# Binding a PIN Domain from Runella: Reading a Nanobody Interface

The target is a PIN domain-containing protein from Runella, and the binder is a nanobody.

Target sequence: MGARYLIDTSGYSRYLDDRLSVESSEFMDSVLEDAPAMCFVVKIELRSFQGDVDREHTIADLVNSSRIIELTDDVIEKTIELRKKAKIKLPDAIIAATAIIHNLTLLSTNDSDFLKVPKLKYKSLNT

Starting nanobody: QVQLVESGGGLVQAGGSLRLSCAASGYTENIFRAGWFRQAPGKEREGVAAMNLPGGSTLYADSVKGRFTISRDKGKNTVYLQMDSLKPEDTATYYCAALYFGRGGEMRRQWGQGTQVTVSS

Folding the sequences together gives this model.
Amino acid sequence: MGARYLIDTSGYSRYLDDRLSVESSEFMDSVLEDAPAMCFVVKIELRSFQGDVDREHTIADLVNSSRIIELTDDVIEKTIELRKKAKIKLPDAIIAATAIIHNLTLLSTNDSDFLKVPKLKYKSLNT
Amino acid sequence: QVQLVESGGGLVQAGGSLRLSCAASGYTENIFRAGWFRQAPGKEREGVAAMNLPGGSTLYADSVKGRFTISRDKGKNTVYLQMDSLKPEDTATYYCAALYFGRGGEMRRQWGQGTQVTVSS
């Protein structure tokens, strides 16, 4: 088991656009070097954005360098539980449930969405 | 593999300028991000500036904003750090680093050997 972190789409997007602090970008560098986990929802969202050819190639490489976590029954049940307890959009609930089930710390810039999720280990990239 | 060679360091008086160069050779087409770091004796290494090579976006530490500029020459596989209005606090060994995707698809980082910058008061 190598991965300790799960990164949401905002984390990847801000990193690629250089909209993180130098400190958060350096932390992302270290996480990415260690073959991070990636939720299948994040893969879909990243691969769905159209950009120039170079950006699309970088995204493909980032996805290929990551361990993709697919949807499983235990993640489904946790997602249902989270949505009963909080007003959270389905994609975010799946990402949070994946982090919880797999005992991963979620990296994100969407503090308001994720700070309200119970039992989620969370590290903000806004610092 | 990727090799990085820094140059351009030296001794300069406060208020002066230097331009650092980082020349990349070898397997350079898979580099997607380059940056400059610095380390003073007894201190932790810190990021100074970075550039996302496909889009050309840049990022600077607050301590160097407005004084330092990262740039590149795509034809020479070289990244530069223009350092203006230098202060004694900028004294450090400066390293360039490149992030690239390796043969197995894994992200890797390569470091240069470092170049010394000394700013006298």

The structures, contacts and binding outcomes described here all came from computational prediction, not from laboratory measurement. Residues are numbered sequentially along each chain.

## The tip of CDR2

The first mutant carried G55L, a CDR2 mutation, and was predicted to boost binding relative to the starting design, so it became the parent. Gly55 had made no lasting contact with the target. Leu55 packed against the target's Asp54 and Arg55, and the binder's Phe32 gained a contact with the target's Leu16, while the binder's Pro54 lost its contact with the target's Asp54. A likely reason for the gain is that leucine supplied a nonpolar side chain where glycine had none.

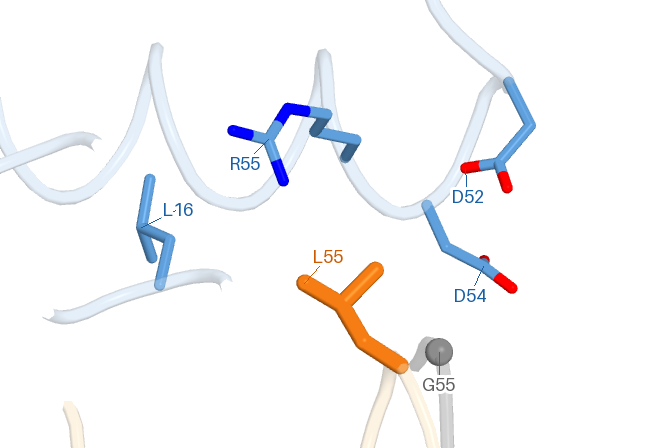
G55L in close-up, with the old residue in gray, the new side chain in orange and the target's Leu16, Asp52, Asp54 and Arg55 in blue. In every panel, a dashed line is a polar contact in that particular model; a bond that most other predictions lack is treated as absent in the text.

## Positive charges in CDR1 and CDR3

The next mutant carried R33K, in CDR1, and its predicted affinity was essentially unchanged, so the parent stayed in place. Arg33 had packed on the target's Tyr15, formed salt bridges with Asp18 and Asp29, and hydrogen-bonded to Ser25. Lys33 kept the hydrogen bond to Ser25 and the salt bridge with Asp29, and also packed on Asp29, but it lost Tyr15 and Asp18. The retained positive charge probably explains why so little changed.

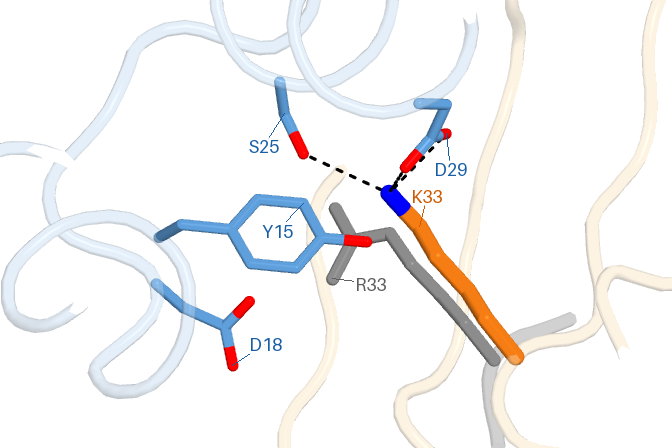
R33K in close-up, with the target's Tyr15, Ser25, Asp18 and Asp29.

In CDR3, the R108K mutant was also expected to bind about as well as the parent, which was kept. Both Arg108 and Lys108 only grazed the target's Glu33, and no other contact shifted. A swap of one positive side chain for another, at a position with so little contact, would be expected to matter little.

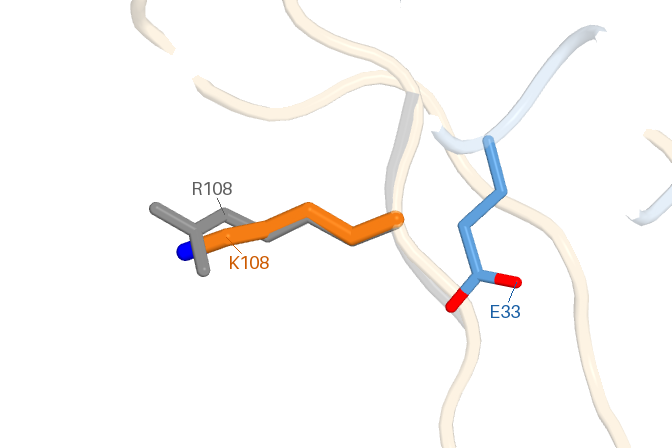
R108K in close-up, with the target's Glu33.

## CDR2 and CDR3 changed together

A double mutant combined N52R in CDR2 with R109S in CDR3, and it was expected to be a far weaker binder than the parent, so neither mutation was carried forward. Asn52 had hydrogen-bonded to the backbone of the target's Leu16. Arg52 did more: it hydrogen-bonded to the backbones of Tyr15 and Leu16, packed on both, and formed a salt bridge with Asp18. At the other site, Arg109 had made a salt bridge with the target's Glu33, whereas Ser109 made only hydrogen bonds to it. Leu55, Ser57 and Leu59 also each lost a contact, although Pro54 regained the target's Asp54. Losing the positive charge opposite Glu33 may have contributed, but the pair was not separated.

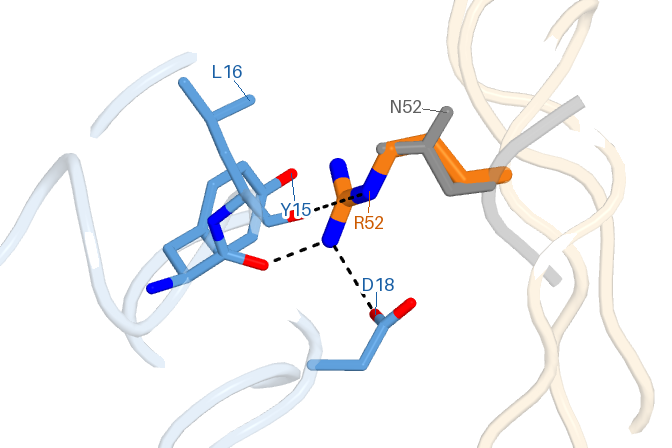
N52R in close-up, with the target's Tyr15, Leu16 and Asp18.

The following mutant joined two CDR2 mutations, N52G and L55W, and the modelled interface deteriorated, so the parent remained. Gly52 no longer hydrogen-bonded to the backbone of Leu16 and only brushed the target's Asp18. Trp55 still packed on the target's Asp54 and Arg55, added Leu16 and Thr58, and hydrogen-bonded to the backbone of Leu16. Pro54 touched the target's Asp54 again, while Phe32 lost Leu16. Glycine's lack of a side chain may have been costly, though the test could not isolate it from the tryptophan.

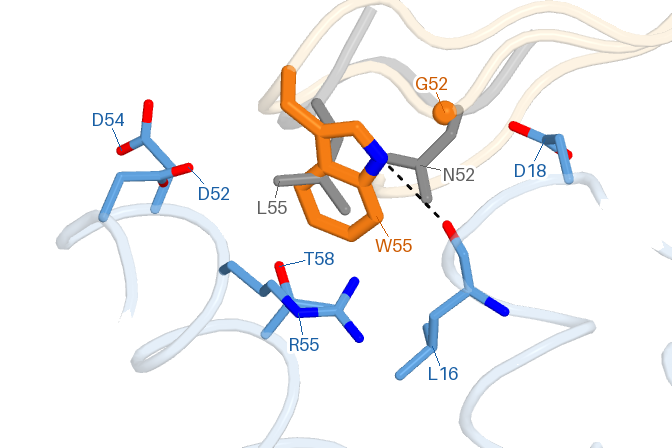
N52G and L55W in close-up, with the target's Leu16, Asp18, Asp52, Asp54, Arg55 and Thr58.

Another CDR2 pair, L55F with S57N, left predicted affinity level with the parent, which was retained. Like Leu55, Phe55 packed on the target's Asp54 and Arg55, and it also reached Leu16 and Thr58. Asn57 kept Ser57's packing and hydrogen bond to the target's Asp18 and added a hydrogen bond to the backbone of Leu16. Both swaps preserved the general character of the side chain, nonpolar at 55 and uncharged polar at 57, which may be why the extra contacts brought no net change.

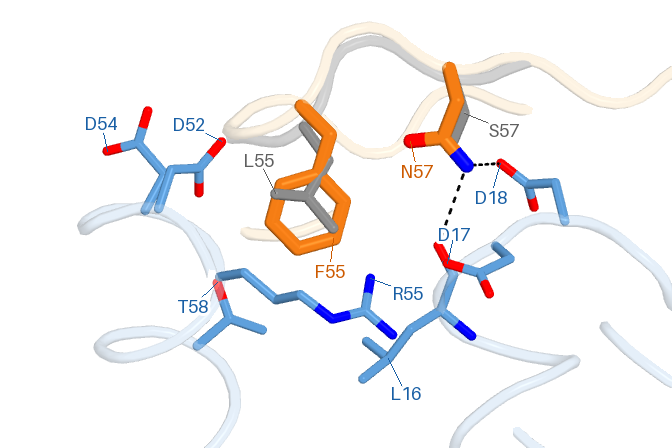
L55F and S57N in close-up, with the target's Leu16, Asp17, Asp18, Asp52, Asp54, Arg55 and Thr58.

## The aromatic contact of CDR3

The F101E mutant changed a CDR3 residue and was predicted to diminish binding, so the parent was kept. Phe101 had packed on the target's Asp61, Leu62 and Ser65. Glu101 touched only Asp61, placing one negative charge near another. Elsewhere, Arg33 lost its hydrogen bond to the target's Ser25 and Met107 lost Glu33. Repulsion between the like charges is the likeliest reason for the decline.

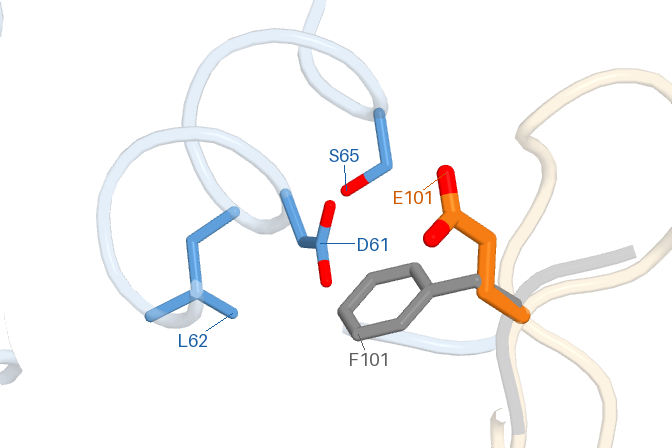
F101E in close-up, with the target's Asp61, Leu62 and Ser65.

## Around Asp18 and Val22

One mutant paired L59H, in CDR2, with L99M, in CDR3, and its predicted affinity fell far below the parent's, so both mutations were dropped. Like Leu59, His59 packed on the target's Asp18 and Val22, and it added a hydrogen bond to the backbone of Leu20. Met99 still packed on Asp29, as Leu99 had. Other contacts shifted in both directions: Phe32 lost Leu16, Arg33 lost its hydrogen bond to Ser25 and Leu55 lost the target's Asp54, while Pro54, Met107 and Arg109 each gained a contact. These changes do not clearly account for so large a drop, and the two mutations were not told apart.

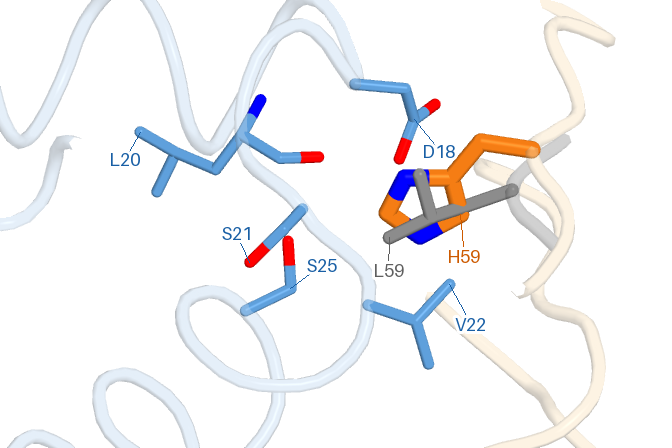
L59H in close-up, with the target's Asp18, Leu20, Ser21, Val22 and Ser25.

The next mutant combined L55W, in CDR2, with F101S, in CDR3, and was expected to be neither a stronger nor a weaker binder than the parent, which stayed. Trp55 packed on the target's Leu16, Asp54, Arg55 and Thr58 and hydrogen-bonded to the backbone of Leu16. Ser101 kept only Asp61 of the three residues Phe101 had touched. Asn52, Pro54 and Arg109 gained contacts, while Phe32, Leu99 and Met107 lost some. Gains from the larger tryptophan may have offset losses from the smaller serine, but only the combined effect was seen.

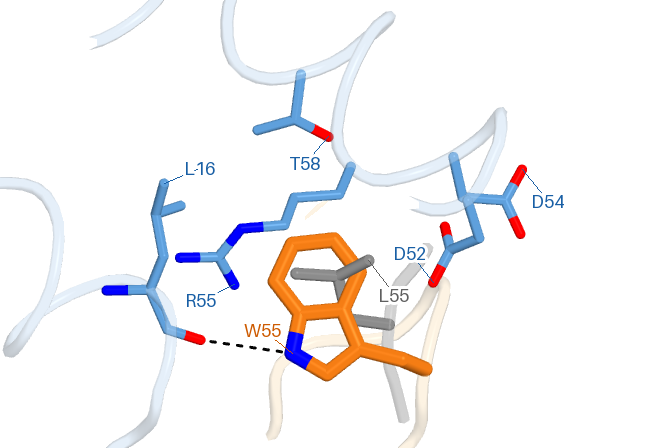
L55W in close-up, with the target's Leu16, Asp52, Asp54, Arg55 and Thr58.

The N52K mutant altered CDR2 alone, and its predicted affinity matched the parent's, so the parent did not change. Asn52's hydrogen bond to the backbone of Leu16 gave way to one with the backbone of Tyr15, joined by packing on Tyr15 and Leu16 and a salt bridge with the target's Asp18. Arg33, however, lost its packing on Tyr15. That loss may have offset part of the gain, so a new salt bridge was not enough by itself to improve the prediction.

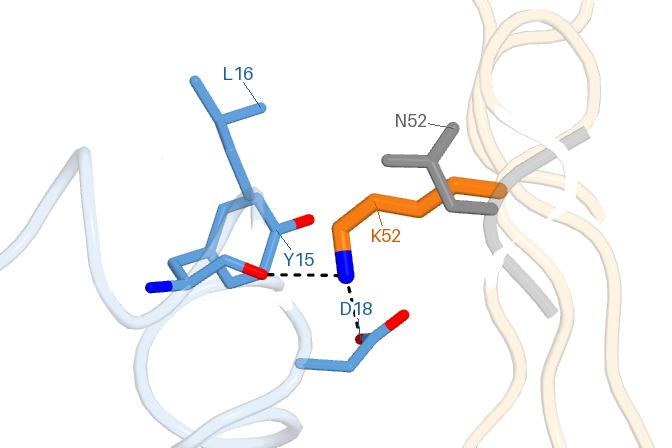
N52K in close-up, with the target's Tyr15, Leu16 and Asp18.

## Nonpolar side chains in CDR2 and CDR3

A further double mutant brought together P54I, in CDR2, and M107V, in CDR3, and the modelled interface improved, making this design the new parent. Pro54 had only skimmed the target's Asp54 and Thr58, whereas Ile54 packed on Asp54. Val107 held the same contacts with Leu32 and Glu33 as Met107. Phe32 lost Tyr15 and Leu16, and Leu55 lost the target's Asp54. The contact list shows more loss than gain, so it does not explain the improvement, and credit cannot be divided between the two mutations.

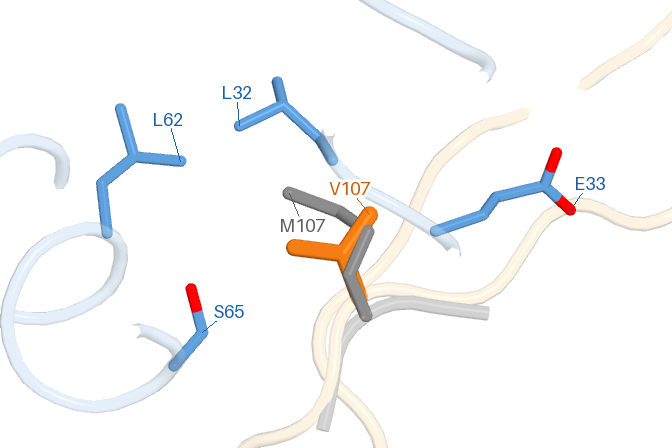
M107V in close-up, with the target's Leu32, Glu33, Leu62 and Ser65.

The S57P mutant, again in CDR2, was predicted to bind on a par with the new parent, which was kept. Ser57 had hydrogen-bonded to and packed on the target's Asp18. Pro57 gave up the hydrogen bond but packed on both Asp17 and Asp18, and Leu55 recovered the target's Asp54. The added packing may have made up for the missing hydrogen bond.

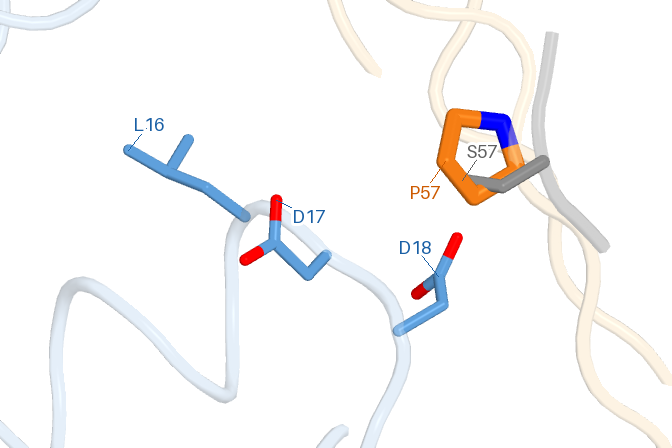
S57P in close-up, with the target's Leu16, Asp17 and Asp18.

## Leucines 59 and 99

Two leucines changed together in the next mutant, L59M in CDR2 and L99N in CDR3, and it was expected to be a much weaker binder, leaving the parent in place. Met59 kept Asp18 and Val22 and added the target's Ser25. Asn99 exchanged Leu99's packing on Asp29 for hydrogen bonds to Tyr15 and Asp29. Phe32, Phe101 and Arg109 gained contacts, and only Val107 lost one, to Glu33. The contacts therefore leave the large decline unexplained, and the responsible mutation unidentified.

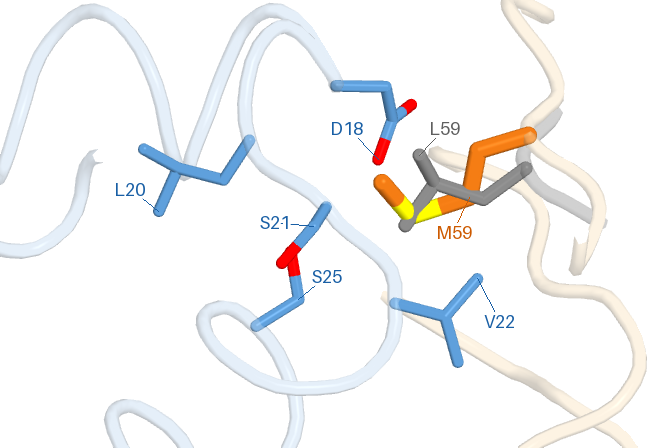
L59M in close-up, with the target's Asp18, Leu20, Ser21, Val22 and Ser25.

With L59F, position 59 changed alone, and predicted affinity dropped sharply, so the parent was retained. Phe59 packed on the target's Asp18 and Val22, just as Leu59 had. Phe32 regained Tyr15 and Asn52 gained contacts with Asp18, while Leu55 lost Arg55. The contacts do not show the cause; phenylalanine's larger, aromatic side chain may simply have suited this place less well than leucine.

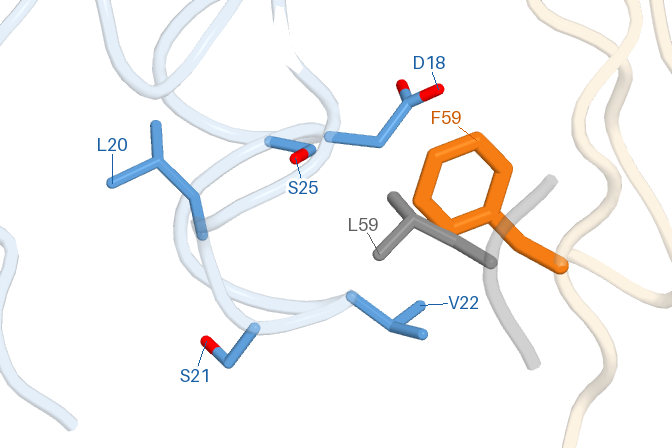
L59F in close-up, with the target's Asp18, Leu20, Ser21, Val22 and Ser25.

## Return to CDR2 and CDR1

The I54Q mutant, in CDR2, showed no appreciable change in predicted binding, and the parent stayed. Ile54 had packed on the target's Asp54, whereas Gln54 made only slight contact with Asp54 and Thr58. With so small a contact at stake, exchanging a nonpolar side chain for a polar one probably had little to disturb.

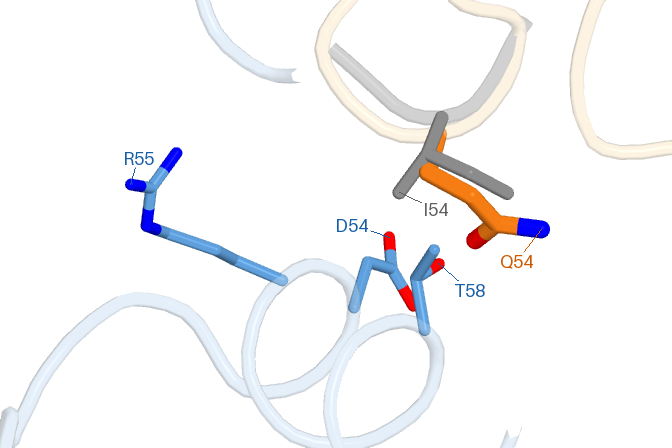
I54Q in close-up, with the target's Asp54, Arg55 and Thr58.

R33K was then tested in the newer parent, and once more the modelled interface neither improved nor deteriorated, so Arg33 remained. Lys33 kept the packing on Tyr15, the hydrogen bond to Ser25 and the salt bridge with Asp29, and it gained packing on Asp29. Only the salt bridge with Asp18 was lost. As before, the shared positive charge offers a simple explanation.

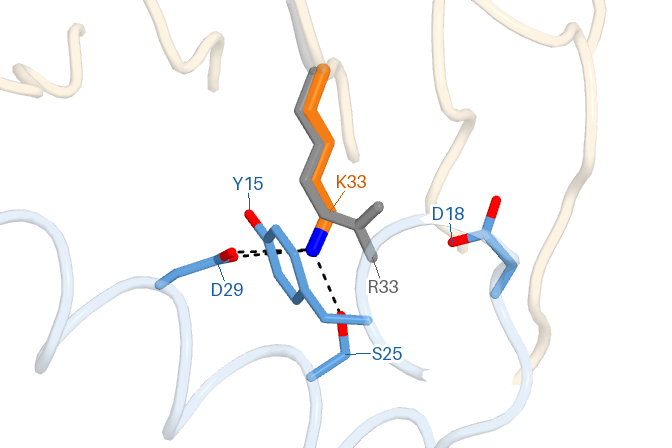
R33K in the newer parent, with the target's Tyr15, Asp18, Ser25 and Asp29.

## Position 59 with Arg109, then position 52

The next mutant joined L59Y, in CDR2, to R109T, in CDR3, and was predicted to diminish binding severely, so the parent was kept. Tyr59 packed on the target's Ser21 and Val22 but lost Asp18. Thr109 hydrogen-bonded to Glu33 but could not replace Arg109's salt bridge. Ser57 also lost its packing on Asp18, while Phe101 gained Thr58 and Leu55 traded Arg55 for Asp17. Removing the positive charge beside Glu33 may have hurt, yet the change at 59 could equally have been responsible.

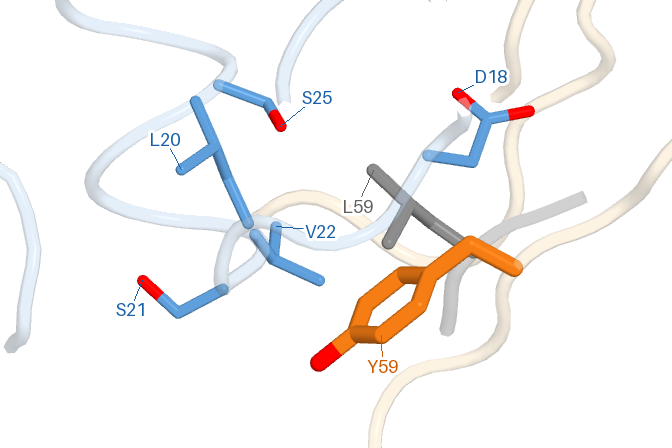
L59Y in close-up, with the target's Asp18, Leu20, Ser21, Val22 and Ser25.

The N52Q mutant changed CDR2 alone, and it was expected to be a stronger binder than the parent, which it replaced. Asn52 had hydrogen-bonded to the backbone of Leu16. Gln52 hydrogen-bonded to the backbone of Tyr15 instead and packed on Leu16. Leu55 gained Leu16 and the target's Asp54, and Ser57 gained a hydrogen bond to the backbone of Leu16. Glutamine's longer, still uncharged side chain probably helped it make both of its contacts.

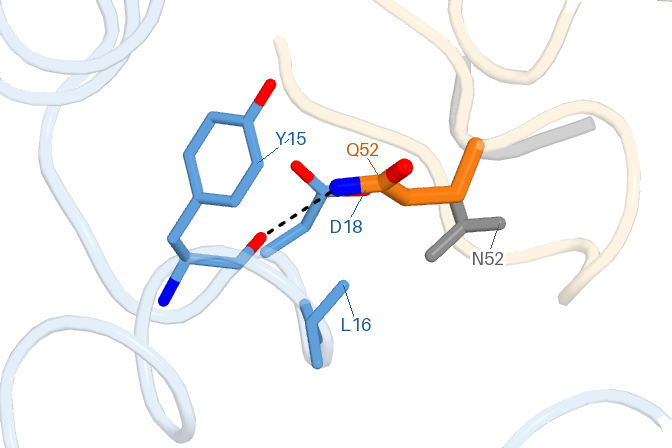
N52Q in close-up, with the target's Tyr15, Leu16 and Asp18.

## The final interface

The best design overall carried N52Q, P54I, G55L and M107V, and it was predicted to bind far more strongly than the starting nanobody.

Final nanobody: QVQLVESGGGLVQAGGSLRLSCAASGYTENIFRAGWFRQAPGKEREGVAAMQLILGSTLYADSVKGRFTISRDKGKNTVYLQMDSLKPEDTATYYCAALYFGRGGEVRRQWGQGTQVTVSS

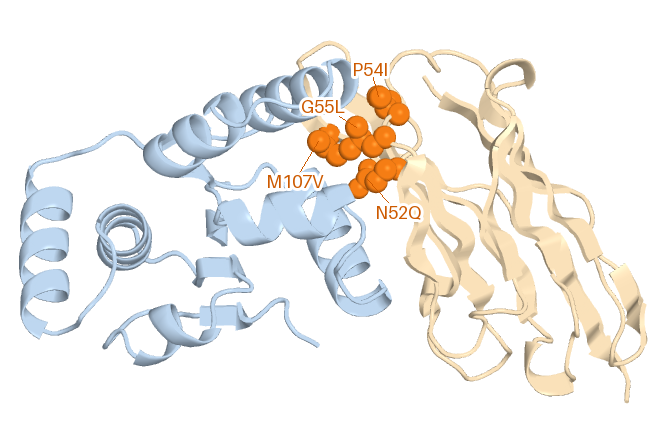
The whole final complex, with the target in pale blue, the binder in pale orange and the side chains that differ from the start, at 52, 54, 55 and 107, as orange spheres.

## What this target wants from a binder

The predictions favor leucine at binder position 59, packed beside the target's Asp18, Ser21 and Val22. Phenylalanine alone was sharply worse there, and histidine, methionine and tyrosine all appeared in much weaker pairs. Leu99, beside Asp29, is also a sensible residue to keep, though it was only ever changed together with Leu59.

Much of the site is acidic, and the predictions favor a positive charge at position 33, where arginine and lysine were interchangeable. Arg109, which faces Glu26 and Glu33 in the final model, also seems worth keeping: both pairs that removed it were far worse, but neither isolated its role. Extra positive charge was no general remedy, since Lys52 brought no gain.

At position 52, the favored side chain is glutamine, polar, uncharged and long enough to reach Tyr15 and Leu16. At 55, a nonpolar side chain is favored over glycine; larger aromatic ones, tested only in pairs, showed no advantage over leucine. Positions 54, 57 and 108 look more forgiving, and the benefit of Ile54 with Val107 belongs to the pair.

At 101, the clearest thing to avoid is a negative charge near Asp61. Phenylalanine served well, and serine was tolerated alongside Trp55. More broadly, counting contacts is a poor guide here: several mutants gained contacts without any predicted gain in binding.